# An antibody Fv against the strand face of a DUF4926 protein

This site on a DUF4926 domain-containing protein from Acidobacteriaceae posed a mixed chemical problem. A binder had to cover aromatic and aliphatic side chains, satisfy exposed strand backbone, and accommodate the acidic residues scattered around them. All structures and binding effects described here were computed, and none was measured.

Target sequence: MTPAERADLPSLTEKIVHLETVQGDKLMAKLLFVFDEGETPDLFCVEVERGQEGTWIEKPEAGYSILLADVASVKVEPNQ

Starting Fv: VH: QVQLVQSGAEVKKPGSSVKVSCKASGYNALRYAMSWVRQAPGQGLEYLGYIVPGVDYKNYNEKFKGRVTITADKSTSTAYMELSSLRSEDTAVYYCARGLLRYFTLLVLDVWGQGTMVTVSS VL: DVVMTQSPLSLPVTLGQPASISCRSSQSLLHRNGNNGLNWFQQRPGQSPRRLIYKASNRASGVPDRFSGSGSGTDFTLKISRVEAEDVGVYYCMQGLESPPTFGQGTKLEIK

Structure prediction before any mutation:
């Protein structure tokens, strides 16, 4: 993740994003907060899926923090 | 030094409610989950649910959904677990535990409170 | 719920000898990220649980290297290479992959 992409993460809070990890895992998630301070900077997100009405719904039990060092990219989902 | 200090022991009657507190110190409580786990006398551990106070994100064990409410007061770094409609089988030590819900580690519970004994008897 | 089954439930061990505790899950704990959501805890008499192992095989900070974890999928093992008197207590496995997190029934380690 570039420094510019990292600095922009707080602006993506409450948005549905495509998140890719450095190991190549791909997540569809809602970004809940970014903590870009201290020894272990991270973000918290909840995986999402399309509901029957075409809205995004949070998957049960799918909330995670991810170290910023483990994030390869974060892209806004255009169809919120 | 990360520390979790829980409220004192409680004796309750069936049908009542109990609210246990857990005060966090030594870390930023907004960025970690606070989990609740119970242990009946002489028995194993059972997970109740958690809150991430920074975003008010909650998850409950479905077994207790409707009876358990987990909240936090961000200004005092204190989490609360309330269990309603108490029964004798709810007699247990209730622990708070700091949770790290890291994608690559999955759920870990790295710091535990001292426990709060809740006794439900007539 | 994912059922976690430990064996043995009672484990008497001579000081200085190895100990081995098994934990089996009713479904795979291997996440798509390649890691197992399996934790081990120690509960000494009269104390709160203490984290020993996470991700099946990673020792937590401050845990002696005589403790090791292994396994993947549904079968996991905690080993103590040389049991010391301070190791007396109950050991629990916990899966942290599926909600709700669930624990094994515990293994009581005793010095015989």
């Amino acid at each position: 993740m570039t420094p510019a992409e990292r600095a922009d993460l707080p602006s993506l809070t409450e948005k549905i994003v495509h998140l890719e990890t450095v190991q190549g895992d791909k997540l569809m998630a809602k970004l809940l907060f970014v903590f870009d301070e201290g020894e272990t900077p991270d973000l918290f997100c909840v995986e999402v899926e399309r509901g029957q009405e075409g809205t995004w719904i949070e998957k049960p039990e799918a909330g995670y923090s991810i170290l910023l060092a483990d994030v390869a990219s974060v892209k806004v989902e255009p169809n919120q | 030094q990360v520390q979790l200090v829980q409220s004192g022991a409680e004796v309750k009657k069936p049908g009542s409610s109990v609210k246990v507190s857990c005060k966090a110190s030594g870390y930023n409580a907004l960025r970690y989950a606070m989990s609740w786990v119970r242990q009946a006398p002489g028995q194993g551990l059972e997970y109740l649910g958690y809150i991430v106070p920074g975003v008010d994100y909650k998850n409950y064990n479905e077994k207790f959904k409707g009876r358990v409410t987990i909240t936090a007061d961000k200004s005092t770094s204190t989490a609360y677990m309330e269990l309603s409609s108490l029964r004798s089988e709810d007699t247990a030590v209730y622990y708070c535990a700091r949770g790290l819900l890291r994608y690559f580690t999955l759920l870990v519970l790295d710091v535990w409170g001292q426990g709060t004994m809740v006794t439900v008897s007539s | 719920d994912v059922v976690m089954t430990q064996s043995p439930l009672s484990l008497p061990v001579t000081l200085g000898q190895p100990a081995s505790i098994s934990c089996r899950s009713s479904q795979s704990l291997l996440h798509r990220n390649g890691n197992n959501g399996l934790n081990w805890f120690q509960q000494r008499p009269g104390q709160s649980p203490r984290r020993l192992i996470y991700k099946a095989s990673n020792r937590a900070s401050g845990v002696p290297d005589r403790f090791s974890g292994s396994g993947s999928g549904t079968d996991f093992t905690l080993k103590i290479s040389r049991v010391e008197a301070e190791d007396v207590g109950v050991y629990y496995c916990m899966q942290g992959l599926e909600s709700p997190p669930t624990f094994g029934q515990g293994t009581k380690l005793e010095i015989k």

Numbering runs sequentially along each chain, with no antibody scheme. Binder residues are marked heavy-chain or light-chain, and all others belong to the target. Each round modified the working design, meaning the best so far, and was compared with it.

At the start, CDR-H3 paired with the backbone of Ser65, CDR-H2 covered the hydrophobic patch around Phe44, and CDR-H1 reached Asp42.

## CDR-H2 beside Glu61

Round 1 made heavy-chain N59S, at an asparagine that only grazed Glu61. Predicted affinity was neither appreciably raised nor lowered, and the substitution was not kept. The serine hydrogen-bonded to Glu61, perhaps gaining little over the bonds both could make with water.

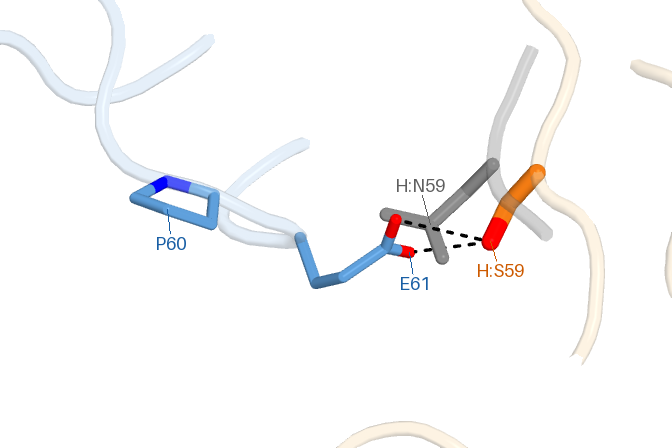
Heavy-chain N59S beside Pro60 and Glu61, with the old side chain gray, the new one orange and target residues blue. Dashes in these pictures mark polar contacts in a single prediction; only those that persist from model to model count as bonds in the text.

## CDR-L1 and the CDR-H3 tyrosine

Round 2 tried light-chain R32D, replacing an arginine that formed a salt bridge with Glu47. In short, the prediction was worse binding. The aspartate found no lasting contact, and heavy-chain Tyr103 lost its hydrogen bond to Asp25. A carboxylate probably suited this acidic neighborhood poorly.

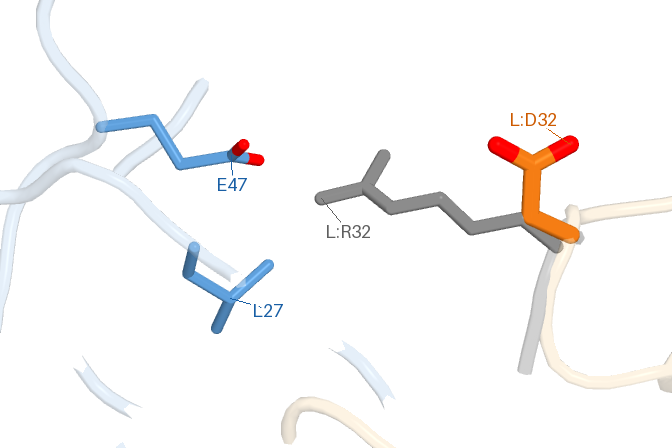
Light-chain R32D with target Leu27 and Glu47.

Round 3 combined heavy-chain Y103F with light-chain R32Q+N33L. The tyrosine had hydrogen-bonded to Asp25, lain against it and Leu27, Tyr64 and Ile66, and paired with the Ser65 backbone. The arginine had bridged to Glu47, while the asparagine had brushed Gln23 and Asp25. Compared with the working design, this binder showed a large loss of predicted affinity. It could not be placed reliably on the target, so no particular contact or substitution could be blamed.

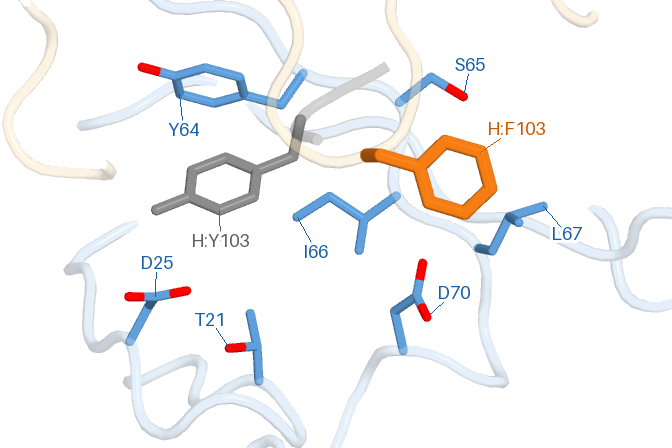
Heavy-chain Y103F amid target residues including Asp25, Tyr64, Ser65 and Ile66.

Round 4 changed that lightly touching asparagine alone, with light-chain N33D. The variant was predicted to bind far worse. Its position on the target was again uncertain, leaving repulsion from Asp25 as only a plausible explanation.

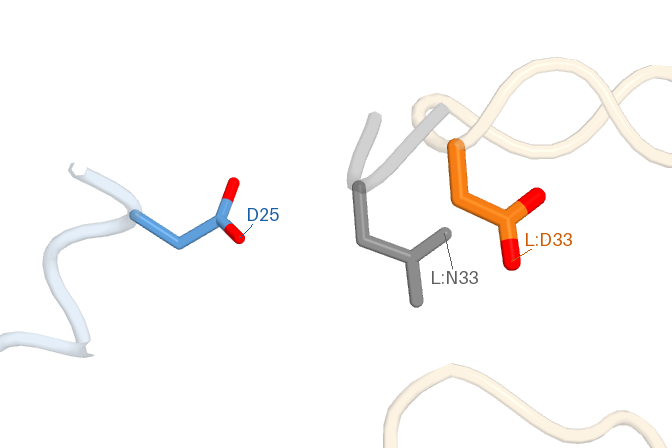
Light-chain N33D with target Asp25.

Round 5 put the opposite charge at the same spot beside Gln23 and Asp25, with light-chain N33K. This made for a worse binder in the model. The lysine rested against Gln23, and light-chain Arg32 switched its salt bridge from Glu47 to Asp25. With both charges disfavored, local fit may have mattered more than simple attraction.

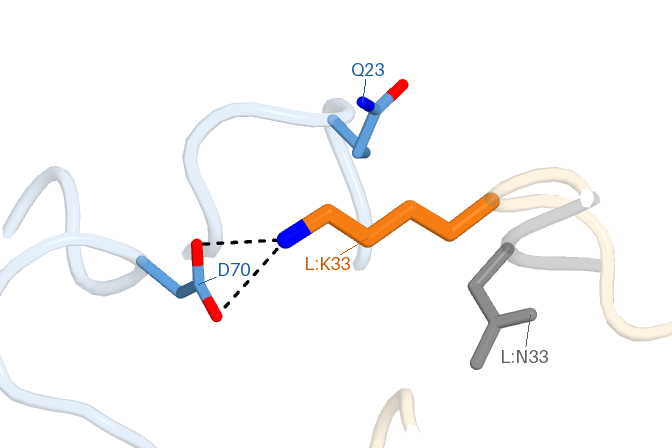
Light-chain N33K with target Gln23 and Asp70, the old binder overlaid on the new pose.

## CDR-L3 beside Glu61

Round 6 introduced light-chain S99G, removing a side chain that lay against Glu61. Computed affinity stayed about level, and the serine was retained. The glycine hydrogen-bonded to Glu61 through its backbone, apparently exchanging one modest contact for another.

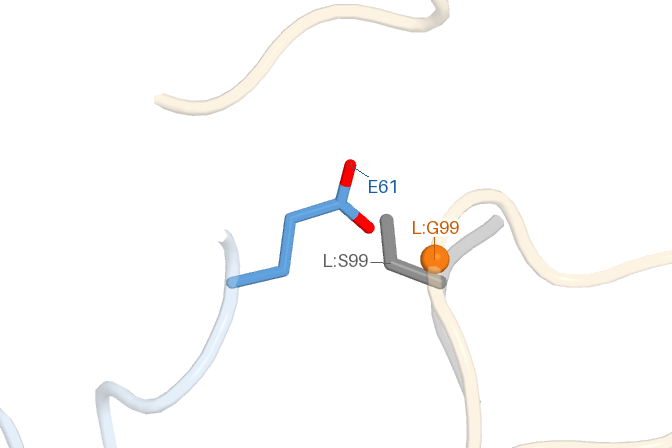
Light-chain S99G with target Glu61.

## CDR-H3 and its neighbors along the Ser65 strand

Round 7 tested heavy-chain R102L. The arginine had formed a salt bridge with Asp42, hydrogen-bonded to Ser65 and leaned on Ser65 and Leu67. The short version was a prediction of weaker binding. Leucine kept only the packing against Ser65, suggesting that this position benefited from arginine's reach and charged tip.

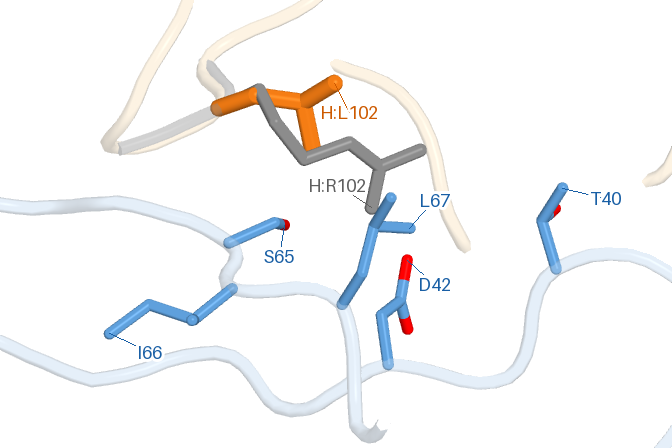
Heavy-chain R102L with target residues including Asp42, Ser65 and Leu67.

Round 8 made heavy-chain L106R, where the leucine had no persistent target contact. The binder showed a gain in predicted affinity and became the working design. The arginine just reached Tyr64, and heavy-chain Arg102 added packing against Asp42. These small changes hardly explained the gain, though extra positive charge may have complemented the acidic target.

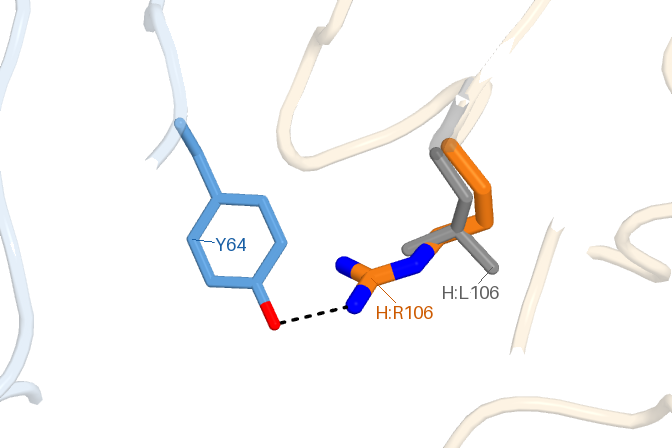
Heavy-chain L106R with target Tyr64.

Round 9 introduced heavy-chain Y57F+L101I+V108D. The tyrosine had covered Phe44, Val46 and Gly63 and hydrogen-bonded to the backbone of Ala62 and Gly63. The leucine had touched Tyr64 and bonded to Ser65 through its backbone, while the valine had no regular partner on the target. The variant was predicted to bind better, and all three substitutions were carried forward.

Phenylalanine gave up the hydroxyl's bonds but extended the packing to Pro60. Isoleucine preserved the leucine's contacts, and aspartate made no lasting ones. Light-chain Arg32 and Asn33 gained contacts with Gln23, while two contacts with Glu61 and the heavy-chain Tyr103 hydrogen bond to Asp25 disappeared. Better nonpolar fit may have contributed, but no substitution was tested alone.

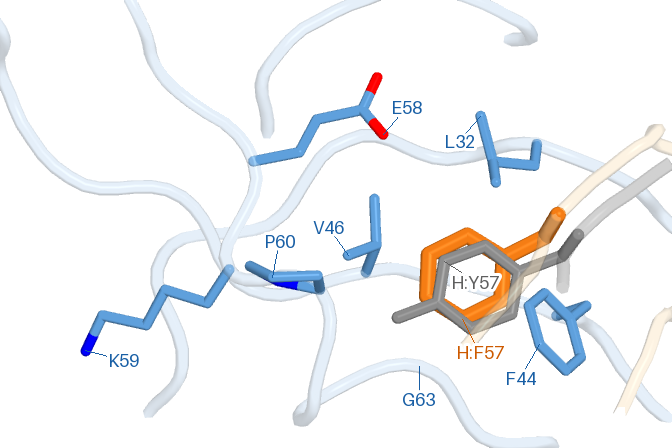
Heavy-chain Y57F with target residues including Phe44, Val46, Pro60 and Gly63.

Round 10 joined heavy-chain F57Y+Y103H to light-chain N33Y. The phenylalanine had covered the patch just described, and the asparagine had touched Gln23. Heavy-chain Tyr103 had nestled among Thr21, Asp25, Leu27, Tyr64 and Ile66. The combination made for a worse predicted binder.

The restored heavy-chain Tyr57 traded Pro60 for a hydrogen bond to Gly63, and light-chain Tyr33 hydrogen-bonded to Gln23 and Asp25. Histidine kept the backbone pairing but packed only against Leu27 and Tyr64, and heavy-chain Phe104 lost Thr21 and Asp70. Lost packing may have outweighed the added bonds, although the three effects could not be separated.

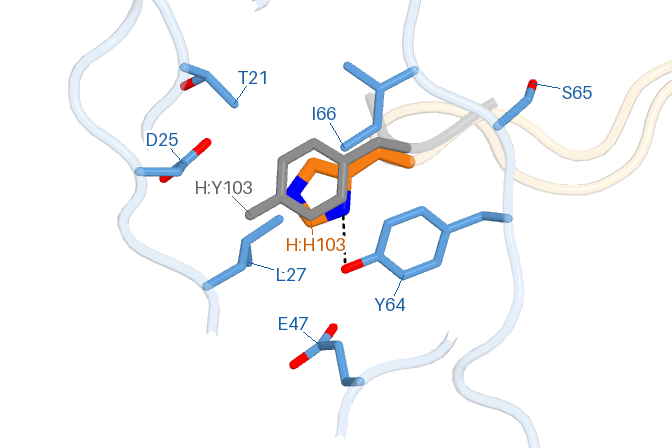
Heavy-chain Y103H with target residues including Thr21, Leu27, Tyr64 and Ile66.

Round 11 changed the same well-packed tyrosine alone, with heavy-chain Y103R. Relative to the working design, predicted affinity was sharply lowered. Arginine formed a salt bridge with Asp25 but lost Thr21 and Ile66, and heavy-chain Phe104 came away from Thr21, Gln23 and Asp70. The ring probably both filled this site and helped seat its neighbor.

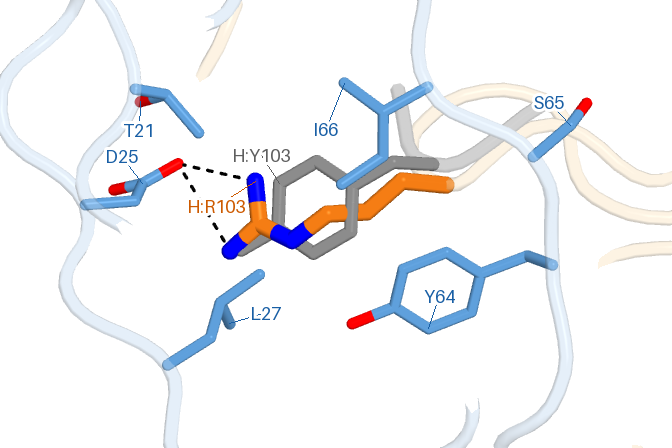
Heavy-chain Y103R with target residues including Thr21, Asp25, Tyr64 and Ile66.

## CDR-H3 at Tyr64

Round 12 made the reversion heavy-chain R106L, at an arginine that by then rested on Tyr64. In brief, much worse binding was expected. Leucine held no stable contact, heavy-chain Ile101 lost one hydrogen bond to Ser65, and light-chain Arg32 and Asn33 let go of Gln23. The arginine may therefore have supported contacts beyond its own.

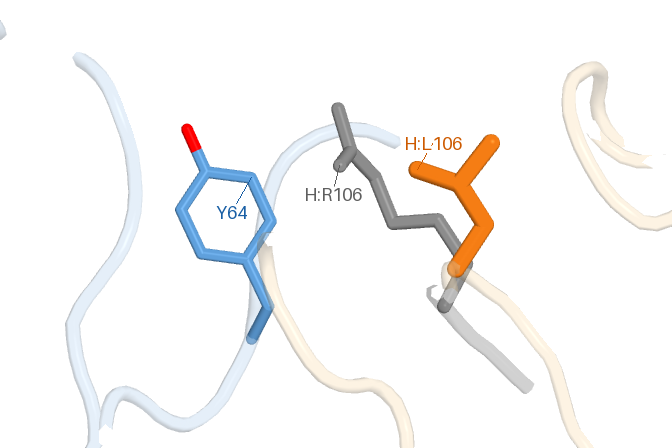
Heavy-chain R106L with target Tyr64.

Round 13 replaced the same arginine on Tyr64 with a small polar residue, through heavy-chain R106T. This binder showed a loss of computed affinity. Threonine did not engage the target, and both light-chain contacts with Gln23 vanished again, although heavy-chain Tyr103 regained its bond to Asp25. Polarity alone seemed unable to replace arginine's length or charge.

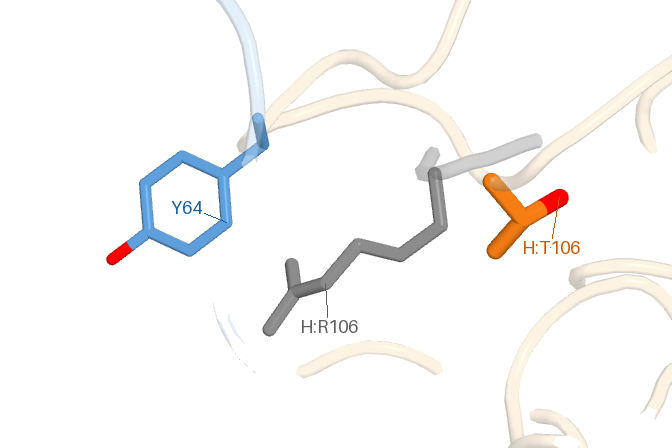
Heavy-chain R106T with target Tyr64.

## The loops around Asp25

Round 14 tried light-chain R32S. In the working design, this arginine hydrogen-bonded to the Gln23 backbone and lay against Asp25 in a salt bridge. The substitution made for a better predicted binder and was kept. Serine hydrogen-bonded to Asp25, heavy-chain Asn59 gained packing against Pro60, and light-chain Ser99 against Glu61. A small neutral donor may have let the Fv settle more favorably, without the repulsion suspected for aspartate.

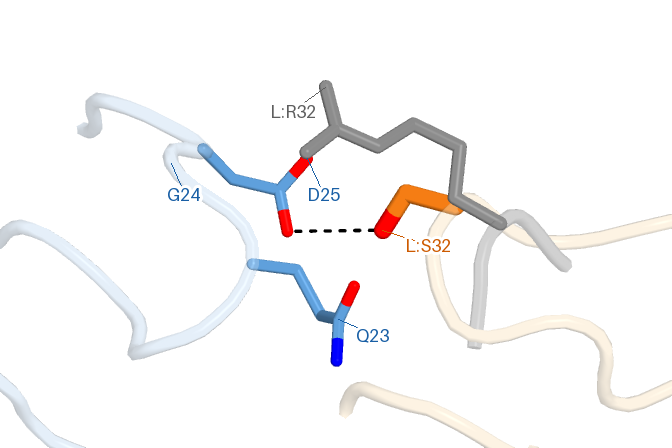
Light-chain R32S with target Gln23, Gly24 and Asp25.

Round 15 repeated heavy-chain Y103R in this new background, where the tyrosine still touched Thr21, Asp25, Leu27, Tyr64 and Ile66. The variant bound far worse in the prediction. Arginine bridged to Asp25, hydrogen-bonded to Tyr64 and this time kept Ile66. However, it lost Thr21, and heavy-chain Phe104 lost Thr21 and Gln23. Added polar bonds again seemed a poor exchange for aromatic packing.

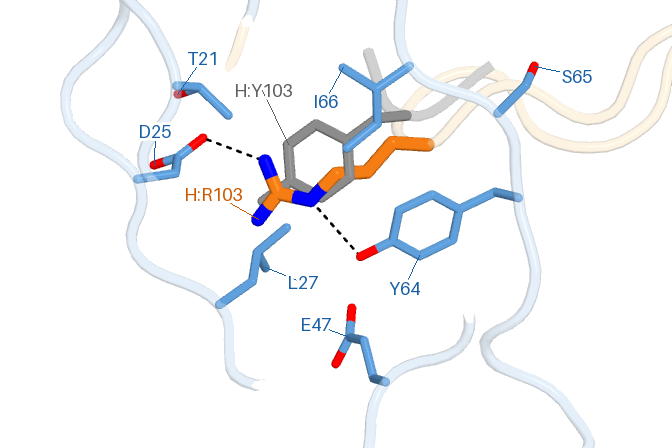
Heavy-chain Y103R with target residues including Asp25, Leu27, Tyr64 and Ile66.

## CDR-H1 and CDR-H2 over Phe44

Round 16 made heavy-chain N28Q+R31M+F57W. The asparagine had skimmed Phe35. The arginine had lain on Phe35, hydrogen-bonded to Thr40 and bridged to Asp42, while the phenylalanine had covered Phe44, Val46, Pro60 and Gly63. Modelled affinity was lowered.

Glutamine had no consistent partner, methionine moved to Phe33 and Phe44, and tryptophan touched Leu32 and Gly63. Heavy-chain Val52 and Val55 also lost packing. Either the missing polar anchor or the bulkier ring could have been responsible, but neither was isolated.

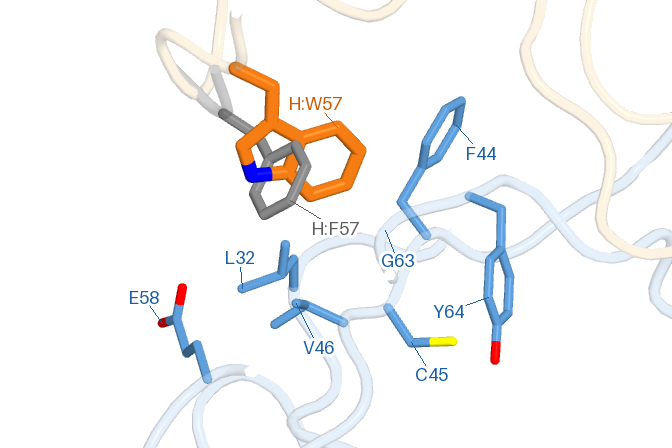
Heavy-chain F57W with target residues including Leu32, Phe44, Val46 and Gly63.

## The whole interface

The best design emerged from round 14 and carried heavy-chain Y57F+L101I+L106R+V108D with light-chain R32S. It was predicted to bind far better than the starting Fv, with a confidently modelled interface.

Final Fv: VH: QVQLVQSGAEVKKPGSSVKVSCKASGYNALRYAMSWVRQAPGQGLEYLGYIVPGVDFKNYNEKFKGRVTITADKSTSTAYMELSSLRSEDTAVYYCARGLIRYFTRLDLDVWGQGTMVTVSS VL: DVVMTQSPLSLPVTLGQPASISCRSSQSLLHSNGNNGLNWFQQRPGQSPRRLIYKASNRASGVPDRFSGSGSGTDFTLKISRVEAEDVGVYYCMQGLESPPTFGQGTKLEIK

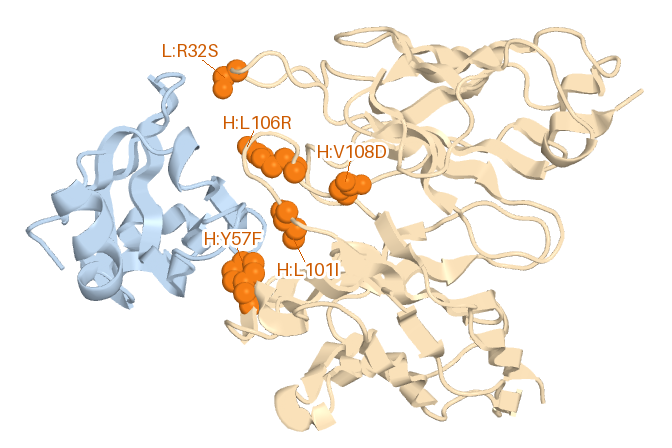
The final complex, with the target pale blue, the binder pale orange and side chains that differ from the start as orange spheres.

## What the site favored

The predictions favored a CDR-H3 paired with the Ser65 backbone through heavy-chain positions 101 and 103. Its preferred side chains were heavy-chain Arg102 toward Asp42, heavy-chain Arg106 against Tyr64, and heavy-chain Tyr103, whose ring appeared to keep heavy-chain Phe104 seated. The best design also retained heavy-chain Arg31 at Asp42 and covered Phe44 with nonpolar heavy-chain Val52, Val55 and Phe57, although none of these was tested individually.

In CDR-L1, the predictions preferred small, neutral, polar residues: light-chain Ser32 and Asn33. Heavy-chain position 59 and light-chain position 99 tolerated the smaller residues tried.

The changes to avoid, as modelled, were aspartate at light-chain position 32, either charge at light-chain position 33, loss of the CDR-H3 arginines that met the target, and trading the heavy-chain Tyr103 ring for a salt bridge.